# Reshaping an antibody interface on ribosomal protein uS15

An arginine near the target's C-terminus stands out at this site, with loops from both antibody chains gathered around it. The target is small ribosomal subunit protein uS15 from Trichodesmium erythraeum, and the binder is an antibody Fv.

Target: MALKQQRKQEIIGEYQTHETDTGSADVQVAMLTEKITKLSAHLRNNKQDYSSQRGLLKMIGKRKRLLTYIQKQNQERYKALITRLGIRG

Starting design: VH: EVQLVQSGAEVKKPGSSVKVSCKASGGSFKYYGASWVRQAPGQGLEWMGAIIGINGKTNYAQKFQGRVTITADESTSTAYMELSSLRSEDTAVYYCARETLLSAYLDYWGQGTLVTVSS VL: NFMLTQPHSVSESPGKTVTISCTRSSGIINKGLLQWYQQRPGSAPTTVIYEGSKRPSGVPDRFSGSIDSSSNSASLTISGLKTEDEADYYCQSLDVSSDTWIFGGGTKLTVL

Folding the sequences together gives this model.
Amino acid sequence: MALKQQRKQEIIGEYQTHETDTGSADVQVAMLTEKITKLSAHLRNNKQDYSSQRGLLKMIGKRKRLLTYIQKQNQERYKALITRLGIRG
Amino acid sequence: EVQLVQSGAEVKKPGSSVKVSCKASGGSFKYYGASWVRQAPGQGLEWMGAIIGINGKTNYAQKFQGRVTITADESTSTAYMELSSLRSEDTAVYYCARETLLSAYLDYWGQGTLVTVSS
Amino acid sequence: NFMLTQPHSVSESPGKTVTISCTRSSGIINKGLLQWYQQRPGSAPTTVIYEGSKRPSGVPDRFSGSIDSSSNSASLTISGLKTEDEADYYCQSLDVSSDTWIFGGGTKLTVL
């Protein structure tokens, strides 16, 4: 129990260390995609971790807003980015 | 502030392989691509391939499919390009460059590595 | 894949304005995926225009980029031409369908 909960907190902390990083929209989408992938994998085996689930939903929402902005600016650049990062388009 | 520093010039015999390194200092390839571009003497720029830092996805120009392997080591912030079955027409300056994911803009270039293939 | 076609060479006198074209052979040219690189003799290339018209820090504003949709081409324009602008210039774009890079053949700018 204690070790599993401590590991869970370490995973959450790692994913949040880059949340305040400023950069171009593509770097932010890439960082969020990495964090979303890691946290989704964690949650498949820890379905009762509601705190991490809330964090995941926030990151998905932020990435969606960034991707919507990118798509409105240039559809071809949006397609390039999602292809390169393996995001379902 | 970001610098890409490539390994030194090499002289190779036909049929051999070369592996050129490209180390990023003051930055990394993690949220970027590492692209490799060569230039034969008196010729234009020729794209060889690239790797996406965060997921290791590679794409190669069809001309080099089967002969080129591009890799990256996140822990050392170093990208590598290996070209096999060398021929005299592979004599060129080989450049690495860091590429943005959205616009495919090469924001930093390495100094170039001369590879000479001669018998 | 598409091709990017540039003139082999252009020349112009100091103080004048020169334009280097880059024409895409198929599909619609995309400003947001188009770059221009300068390569002086013996040096690595450097970026002078990215995303069609943006200048990296340190590139003078006499360098400008534009798109002409009717000719499916991009242009690099250098005003107030200086002798240090004598270089090879390459356009480049991404082929999104194949995720591959396309370079133009290059243009040698001579400043007479």

Structures and binding changes here are computed, not measured, and reflect how a prediction model rates each interface. Antibody residues are marked HC (heavy chain) or LC (light chain) and numbered sequentially along each chain, while unmarked residues belong to the target.

In the starting design, which is the first lead, Arg84 forms salt bridges with HC Glu99 and LC Asp99. The CDR-H3 backbone hydrogen-bonds to Asp26 and Arg84, CDR-H1 covers the helix running from Val27 to Glu34, and the light chain meets the stretch from Asn74 to Ala80.

## Mutant 1: HC leucine 101 to isoleucine, LC aspartate 99 to asparagine

Changing HC leucine 101 to isoleucine and LC aspartate 99 to asparagine leaves predicted binding about the same. In CDR-H3, the isoleucine keeps the backbone hydrogen bonds to Asp26 and Arg84 and touches Leu81 and Arg84 as well as Leu85. In CDR-L3, the neutral asparagine rests against Arg84 without the salt bridge. Added packing may offset the lost charge pair. Neither substitution is kept.

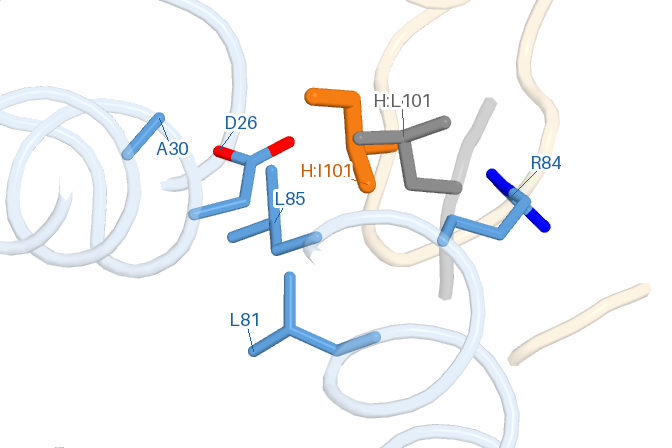
HC leucine 101 (gray) to isoleucine (orange), with target residues including Asp26, Leu81, Arg84 and Leu85 in blue. In every panel, a dashed line is a polar contact in that particular model; some don't hold up in repeat predictions, and the text doesn't count them.

## Mutant 2: HC lysine 30 to histidine, HC leucine 102 to tyrosine

With HC lysine 30 changed to histidine and HC leucine 102 to tyrosine, the mutant roughly matches the current lead in silico. In CDR-H1, histidine trades a salt bridge to Glu34 for a hydrogen bond and close contact. In CDR-H3, tyrosine stays against Asp26 and Arg77 and reaches Thr22 and Ile70, but leaves Leu81. These exchanges may cancel, and the lead is unchanged.

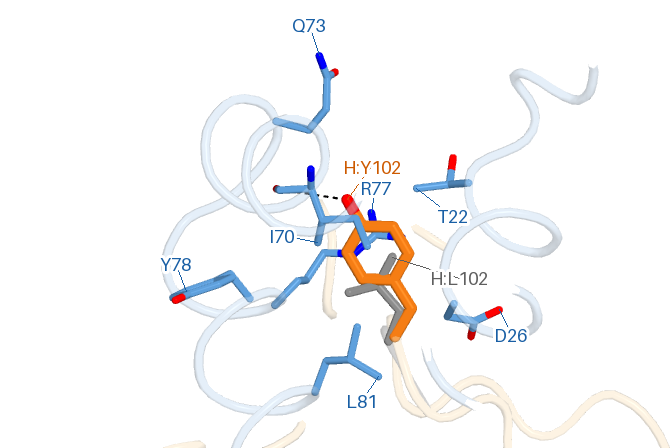
HC leucine 102 to tyrosine, with Thr22, Asp26, Ile70, Arg77 and Leu81.

## Mutant 3: HC threonine 100 to serine

Substituting HC threonine 100 to serine makes little difference to predicted binding. This CDR-H3 residue swaps a backbone hydrogen bond to Arg84 for a hydrogen bond to Asp26, while neighbouring HC Leu101 loses its backbone bonds to both. Removing a methyl group seems to rearrange the loop's polar contacts without net benefit, so threonine stays.

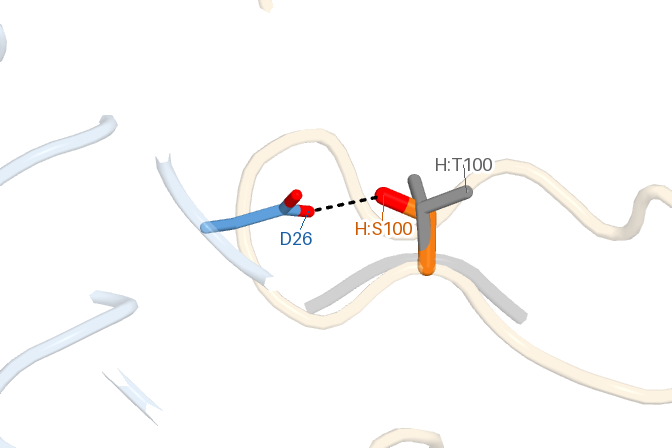
HC threonine 100 to serine, beside Asp26.

## Mutant 4: HC isoleucine 54 to valine, LC aspartate 99 to asparagine

Pairing HC isoleucine 54 to valine with LC aspartate 99 to asparagine is predicted to improve binding slightly. The smaller valine in CDR-H2 lies against Glu34, as isoleucine does. The asparagine gives up the salt bridge and only grazes Arg84, and HC Thr100 loses its backbone bond to that arginine. These contacts do not explain the gain, and neither substitution is tested alone. Both carry forward in the new lead.

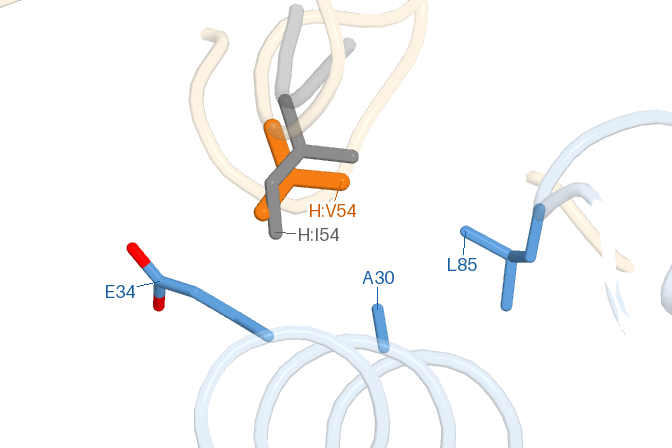
HC isoleucine 54 to valine, with Ala30, Glu34 and Leu85.

## Mutant 5: HC glycine 53 to asparagine, HC threonine 100 to serine

The combination of HC glycine 53 to asparagine and HC threonine 100 to serine underperforms in silico and is dropped. Neither residue at HC 53, in CDR-H2, has a lasting target contact. Serine again bonds to Asp26, which threonine only brushes, but HC Leu101 loses its backbone bond there, and nonpolar contacts with Val27 and Ile70 are lost. Serine alone is neutral in the starting design, so losing glycine's backbone freedom may be the cost, although the backgrounds differ.

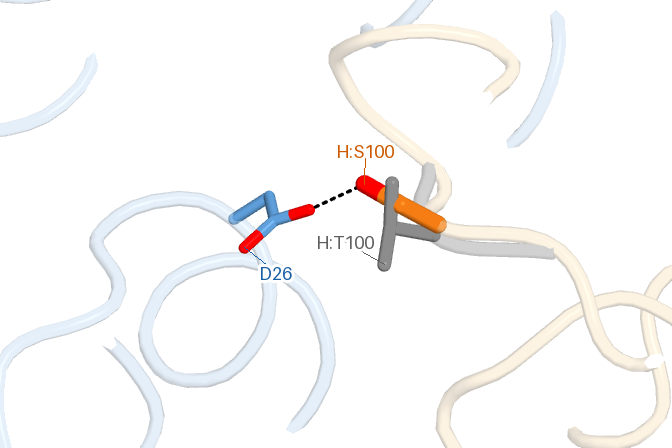
HC threonine 100 to serine near Asp26, with the old binder laid onto the new pose.

## Mutant 6: LC glycine 32 to aspartate

Changing LC glycine 32 to aspartate is predicted to impair binding. Glycine in CDR-L1 hardly reaches the target, whereas aspartate hydrogen-bonds to Asn74 and forms a salt bridge with Arg77. Meanwhile LC Val96 loses Ala80. Arg77 already pairs with LC Glu51, so another carboxylate may not repay the cost of shedding its water. Glycine is retained.

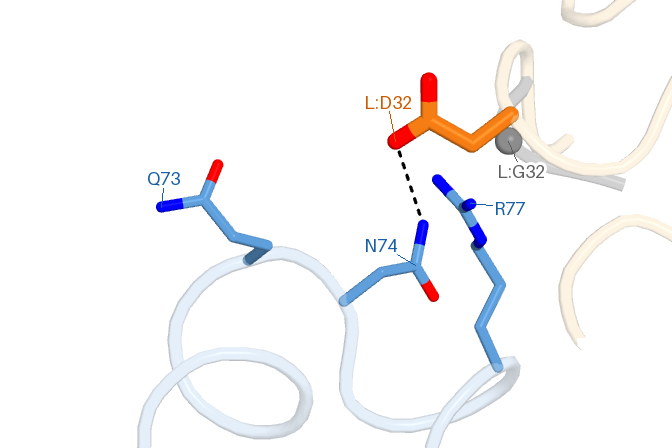
LC glycine 32 to aspartate, with Gln73, Asn74 and Arg77.

## Mutant 7: HC tyrosine 31 to histidine, LC glycine 32 to glutamate

Taking HC tyrosine 31 to histidine and LC glycine 32 to glutamate gives a mutant that underperforms severely in silico. In CDR-H1, histidine keeps the Glu34 hydrogen bond and touches His18, Ala30 and Met31, but no longer lies against Val27 or Glu34. Glutamate engages Asn74 and Arg77 much as aspartate does, again with LC Val96 leaving Ala80. HC Leu101 also loses its backbone bond to Arg84. Both substitutions may contribute, and both are discarded.

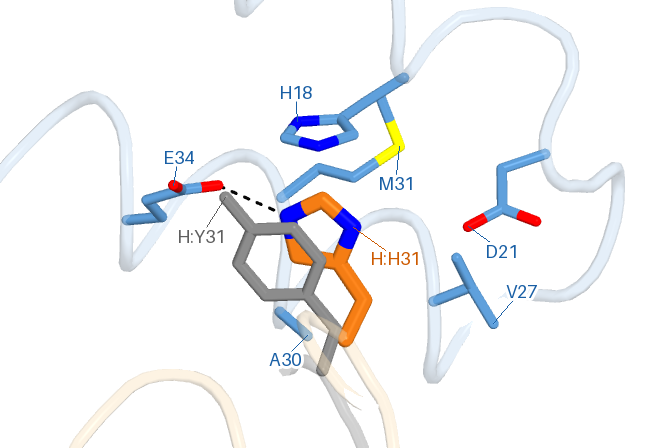
HC tyrosine 31 to histidine, with His18, Val27, Ala30, Met31 and Glu34.

## Mutant 8: HC valine 54 to isoleucine, HC leucine 102 to threonine

Returning HC valine 54 to isoleucine while changing HC leucine 102 to threonine is essentially neutral for predicted binding. Threonine adds a hydrogen bond to Asp26 and stays against Arg77 and Leu81, though it falls short of Ile70. The restored isoleucine only skims Glu34, and HC Tyr31 loses Val27. One substitution could be masking the other. The current lead stands.

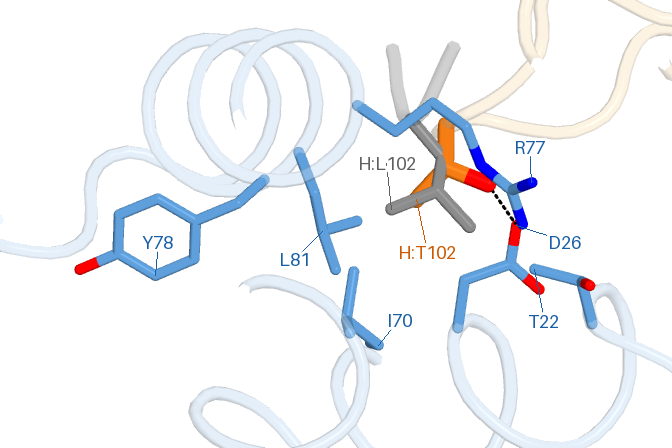
HC leucine 102 to threonine, with Asp26, Ile70, Arg77 and Leu81.

## Mutant 9: HC lysine 57 to threonine, HC leucine 101 to methionine

Together, HC lysine 57 to threonine and HC leucine 101 to methionine are predicted to impair binding. In CDR-H2, the short threonine lacks lysine's hydrogen bond to the Thr83 backbone. Methionine still meets Leu81 and Leu85, but touches Asp26 without the backbone bond. Both HC Tyr31 and HC Tyr32 come away from Val27. These losses apparently outweigh new hydrogen bonds elsewhere, and the pair is set aside.

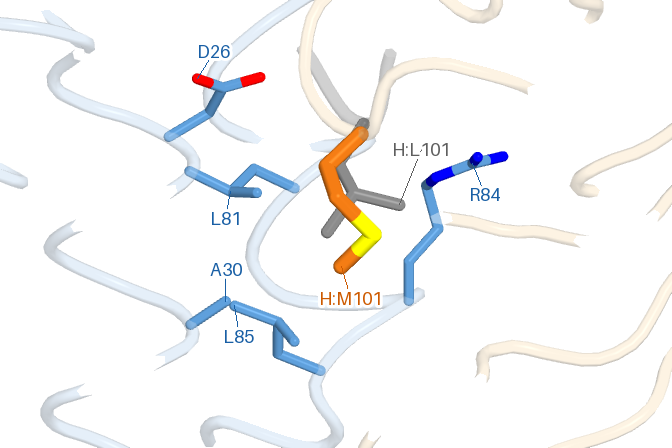
HC leucine 101 to methionine, with Asp26, Leu81, Arg84 and Leu85.

## Mutant 10: HC isoleucine 52 to threonine

The mutant carrying HC isoleucine 52 to threonine slightly outperforms the current lead in silico. Isoleucine in CDR-H2 presses against Arg84, while threonine makes only glancing contact with Arg84 and Leu85. HC Tyr31 loses Val27 and HC Leu102 loses Ile70, so the contacts offer no clear explanation. A smaller, polar neighbour may suit the charged arginine. This mutant becomes the lead.

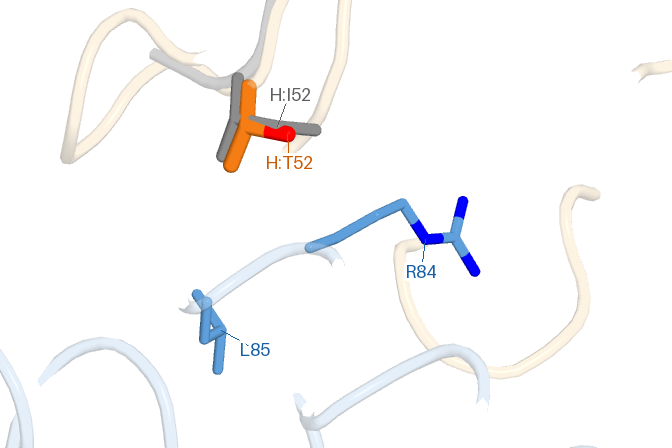
HC isoleucine 52 to threonine, beside Arg84 and Leu85.

## Mutant 11: HC tyrosine 31 to lysine

Substituting HC tyrosine 31 to lysine is predicted to impair binding greatly. Tyrosine covers Ala30, Met31 and Glu34 and hydrogen-bonds to the glutamate. Lysine might be expected to pair with Glu34, but instead lies along Thr22, Val27 and Met31. HC Lys57 also loses its bond to Thr83. A flexible, charged chain seems a poor replacement for a broad ring on this partly nonpolar surface, and tyrosine stays.

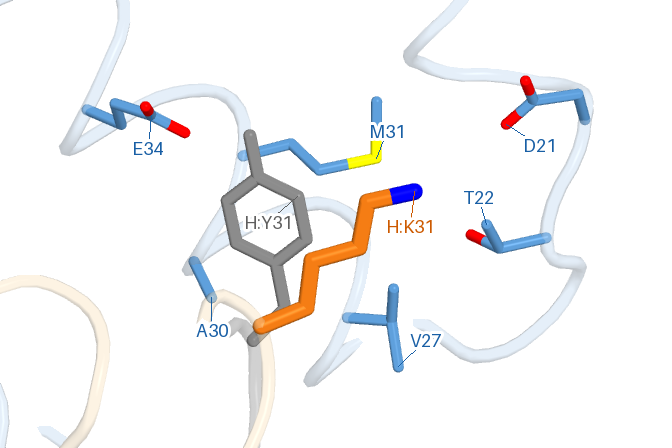
HC tyrosine 31 to lysine, with Thr22, Val27, Ala30, Met31 and Glu34.

## Mutant 12: HC leucine 102 to tyrosine

On its own, HC leucine 102 to tyrosine underperforms in silico. As in mutant 2, the ring reaches Ile70 and leaves Leu81. Here HC Leu101 also loses its backbone bond to Arg84, and LC Val96 parts from Lys79 and Ala80. The bulk may displace neighbouring contacts, at a cost that depends on context, since the earlier pairing is neutral. The lead keeps leucine.

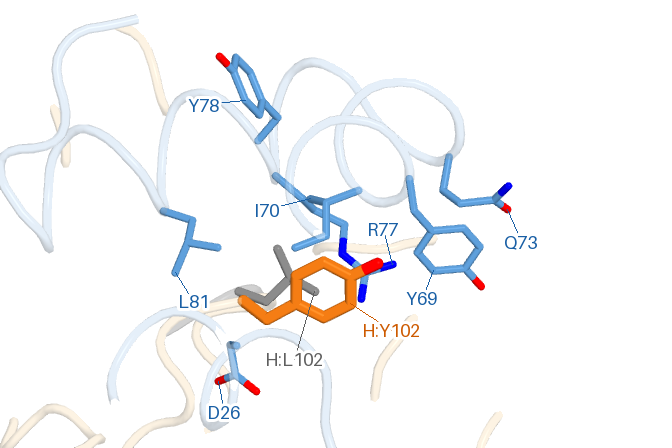
HC leucine 102 to tyrosine, with Asp26, Ile70, Arg77 and Leu81.

## Mutant 13: HC threonine 52 to tyrosine, HC leucine 101 to glutamate

Changing HC threonine 52 to tyrosine and HC leucine 101 to glutamate is predicted to impair binding. The antibody shifts on the target. Tyrosine reaches Ala30, Arg84 and Leu85, but glutamate abandons Leu81 and Leu85, and its backbone bonds to Ser24 instead of Asp26 and Arg84. A carboxylate plausibly fits badly among leucines and an aspartate, though the larger tyrosine could also drive the shift. Neither is kept.

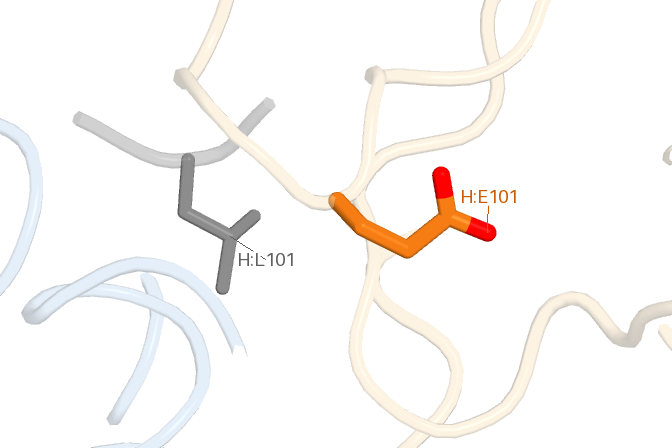
HC leucine 101 to glutamate, with the old binder laid onto the new pose and no target residue near enough to draw.

## Mutant 14: HC glutamate 99 to tryptophan, LC valine 96 to tyrosine

With HC glutamate 99 changed to tryptophan and LC valine 96 to tyrosine, the mutant underperforms by a wide margin in silico and is rejected. In the current lead, the CDR-H3 glutamate pairs with Arg84 and the CDR-L3 valine fits against Glu76, Lys79 and Ala80. The mutant cannot be placed reliably on the target, so its contacts are unknown. Losing the charge pair, crowding by large rings, or both could be responsible.

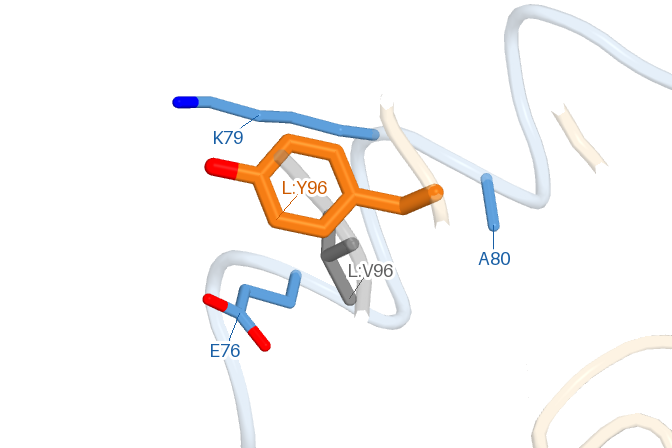
LC valine 96 to tyrosine, with Glu76, Lys79 and Ala80.

## Mutant 15: HC leucine 102 to threonine, LC tryptophan 101 to isoleucine

Combining HC leucine 102 to threonine with LC tryptophan 101 to isoleucine is predicted to improve binding. Threonine preserves leucine's contacts with Asp26, Arg77 and Leu81 and adds hydrogen bonds to the charged pair. In CDR-L3, tryptophan leans on Arg84, whereas isoleucine has no persistent target contact. LC Leu94 now meets Arg84, HC Thr100 regains its backbone bond there, and HC Tyr31 returns to Val27. Removing the ring may let the loops settle around the arginine, but neither substitution can be credited alone. Both are kept.

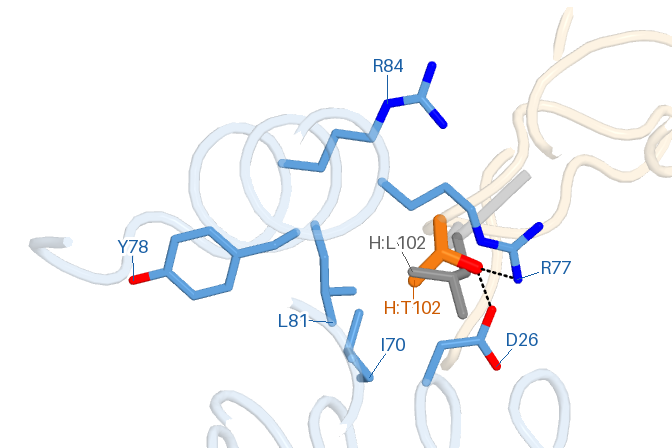
HC leucine 102 to threonine, with Asp26, Arg77, Leu81 and Arg84.

## The resulting design

Mutant 15 is the best design overall and far outperforms the starting design in silico. It carries HC isoleucine 52 to threonine, HC isoleucine 54 to valine, HC leucine 102 to threonine, LC aspartate 99 to asparagine and LC tryptophan 101 to isoleucine. Its interface is predicted with confidence.

Final design: VH: EVQLVQSGAEVKKPGSSVKVSCKASGGSFKYYGASWVRQAPGQGLEWMGAITGVNGKTNYAQKFQGRVTITADESTSTAYMELSSLRSEDTAVYYCARETLTSAYLDYWGQGTLVTVSS VL: NFMLTQPHSVSESPGKTVTISCTRSSGIINKGLLQWYQQRPGSAPTTVIYEGSKRPSGVPDRFSGSIDSSSNSASLTISGLKTEDEADYYCQSLDVSSNTIIFGGGTKLTVL

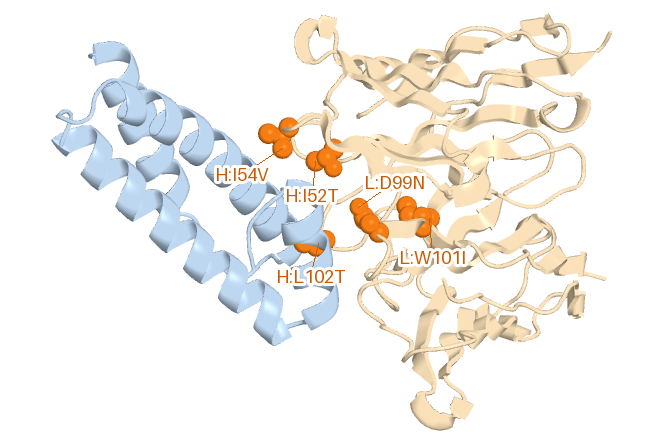
The whole final complex, with the target pale blue, the binder pale orange and the side chains that differ from the start as orange spheres.

## What this target wants from a binder

Around Arg84, the predictions favor designs with a salt bridge from HC Glu99, backbone hydrogen bonds from CDR-H3, and modestly sized neighbours such as HC Thr52 and LC Asn99. A second acidic partner appears unnecessary.

They also favor a branched nonpolar side chain at HC 101 against Leu81 and Leu85. At HC 102, a compact residue that reaches Asp26, Arg77 and Leu81 suits the site, with threonine doing best alongside LC Ile101. Tyrosine at HC 31 is strongly preferred for covering the Val27 to Glu34 surface and bonding to the glutamate. On the light chain, the best design keeps LC Gly32 and LC Glu51 at Arg77, and LC Val96 against Ala80.

The predictions argue against lysine at HC 31, acids at LC 32 and extra bulk at HC 102. Paired substitutions also cast doubt on histidine at HC 31, glutamate at HC 101 and large rings at HC 99 and LC 96. Added contacts alone are a poor guide here, since a new salt bridge can accompany weaker predicted binding, while every retained substitution leaves its side chain smaller or about the same size.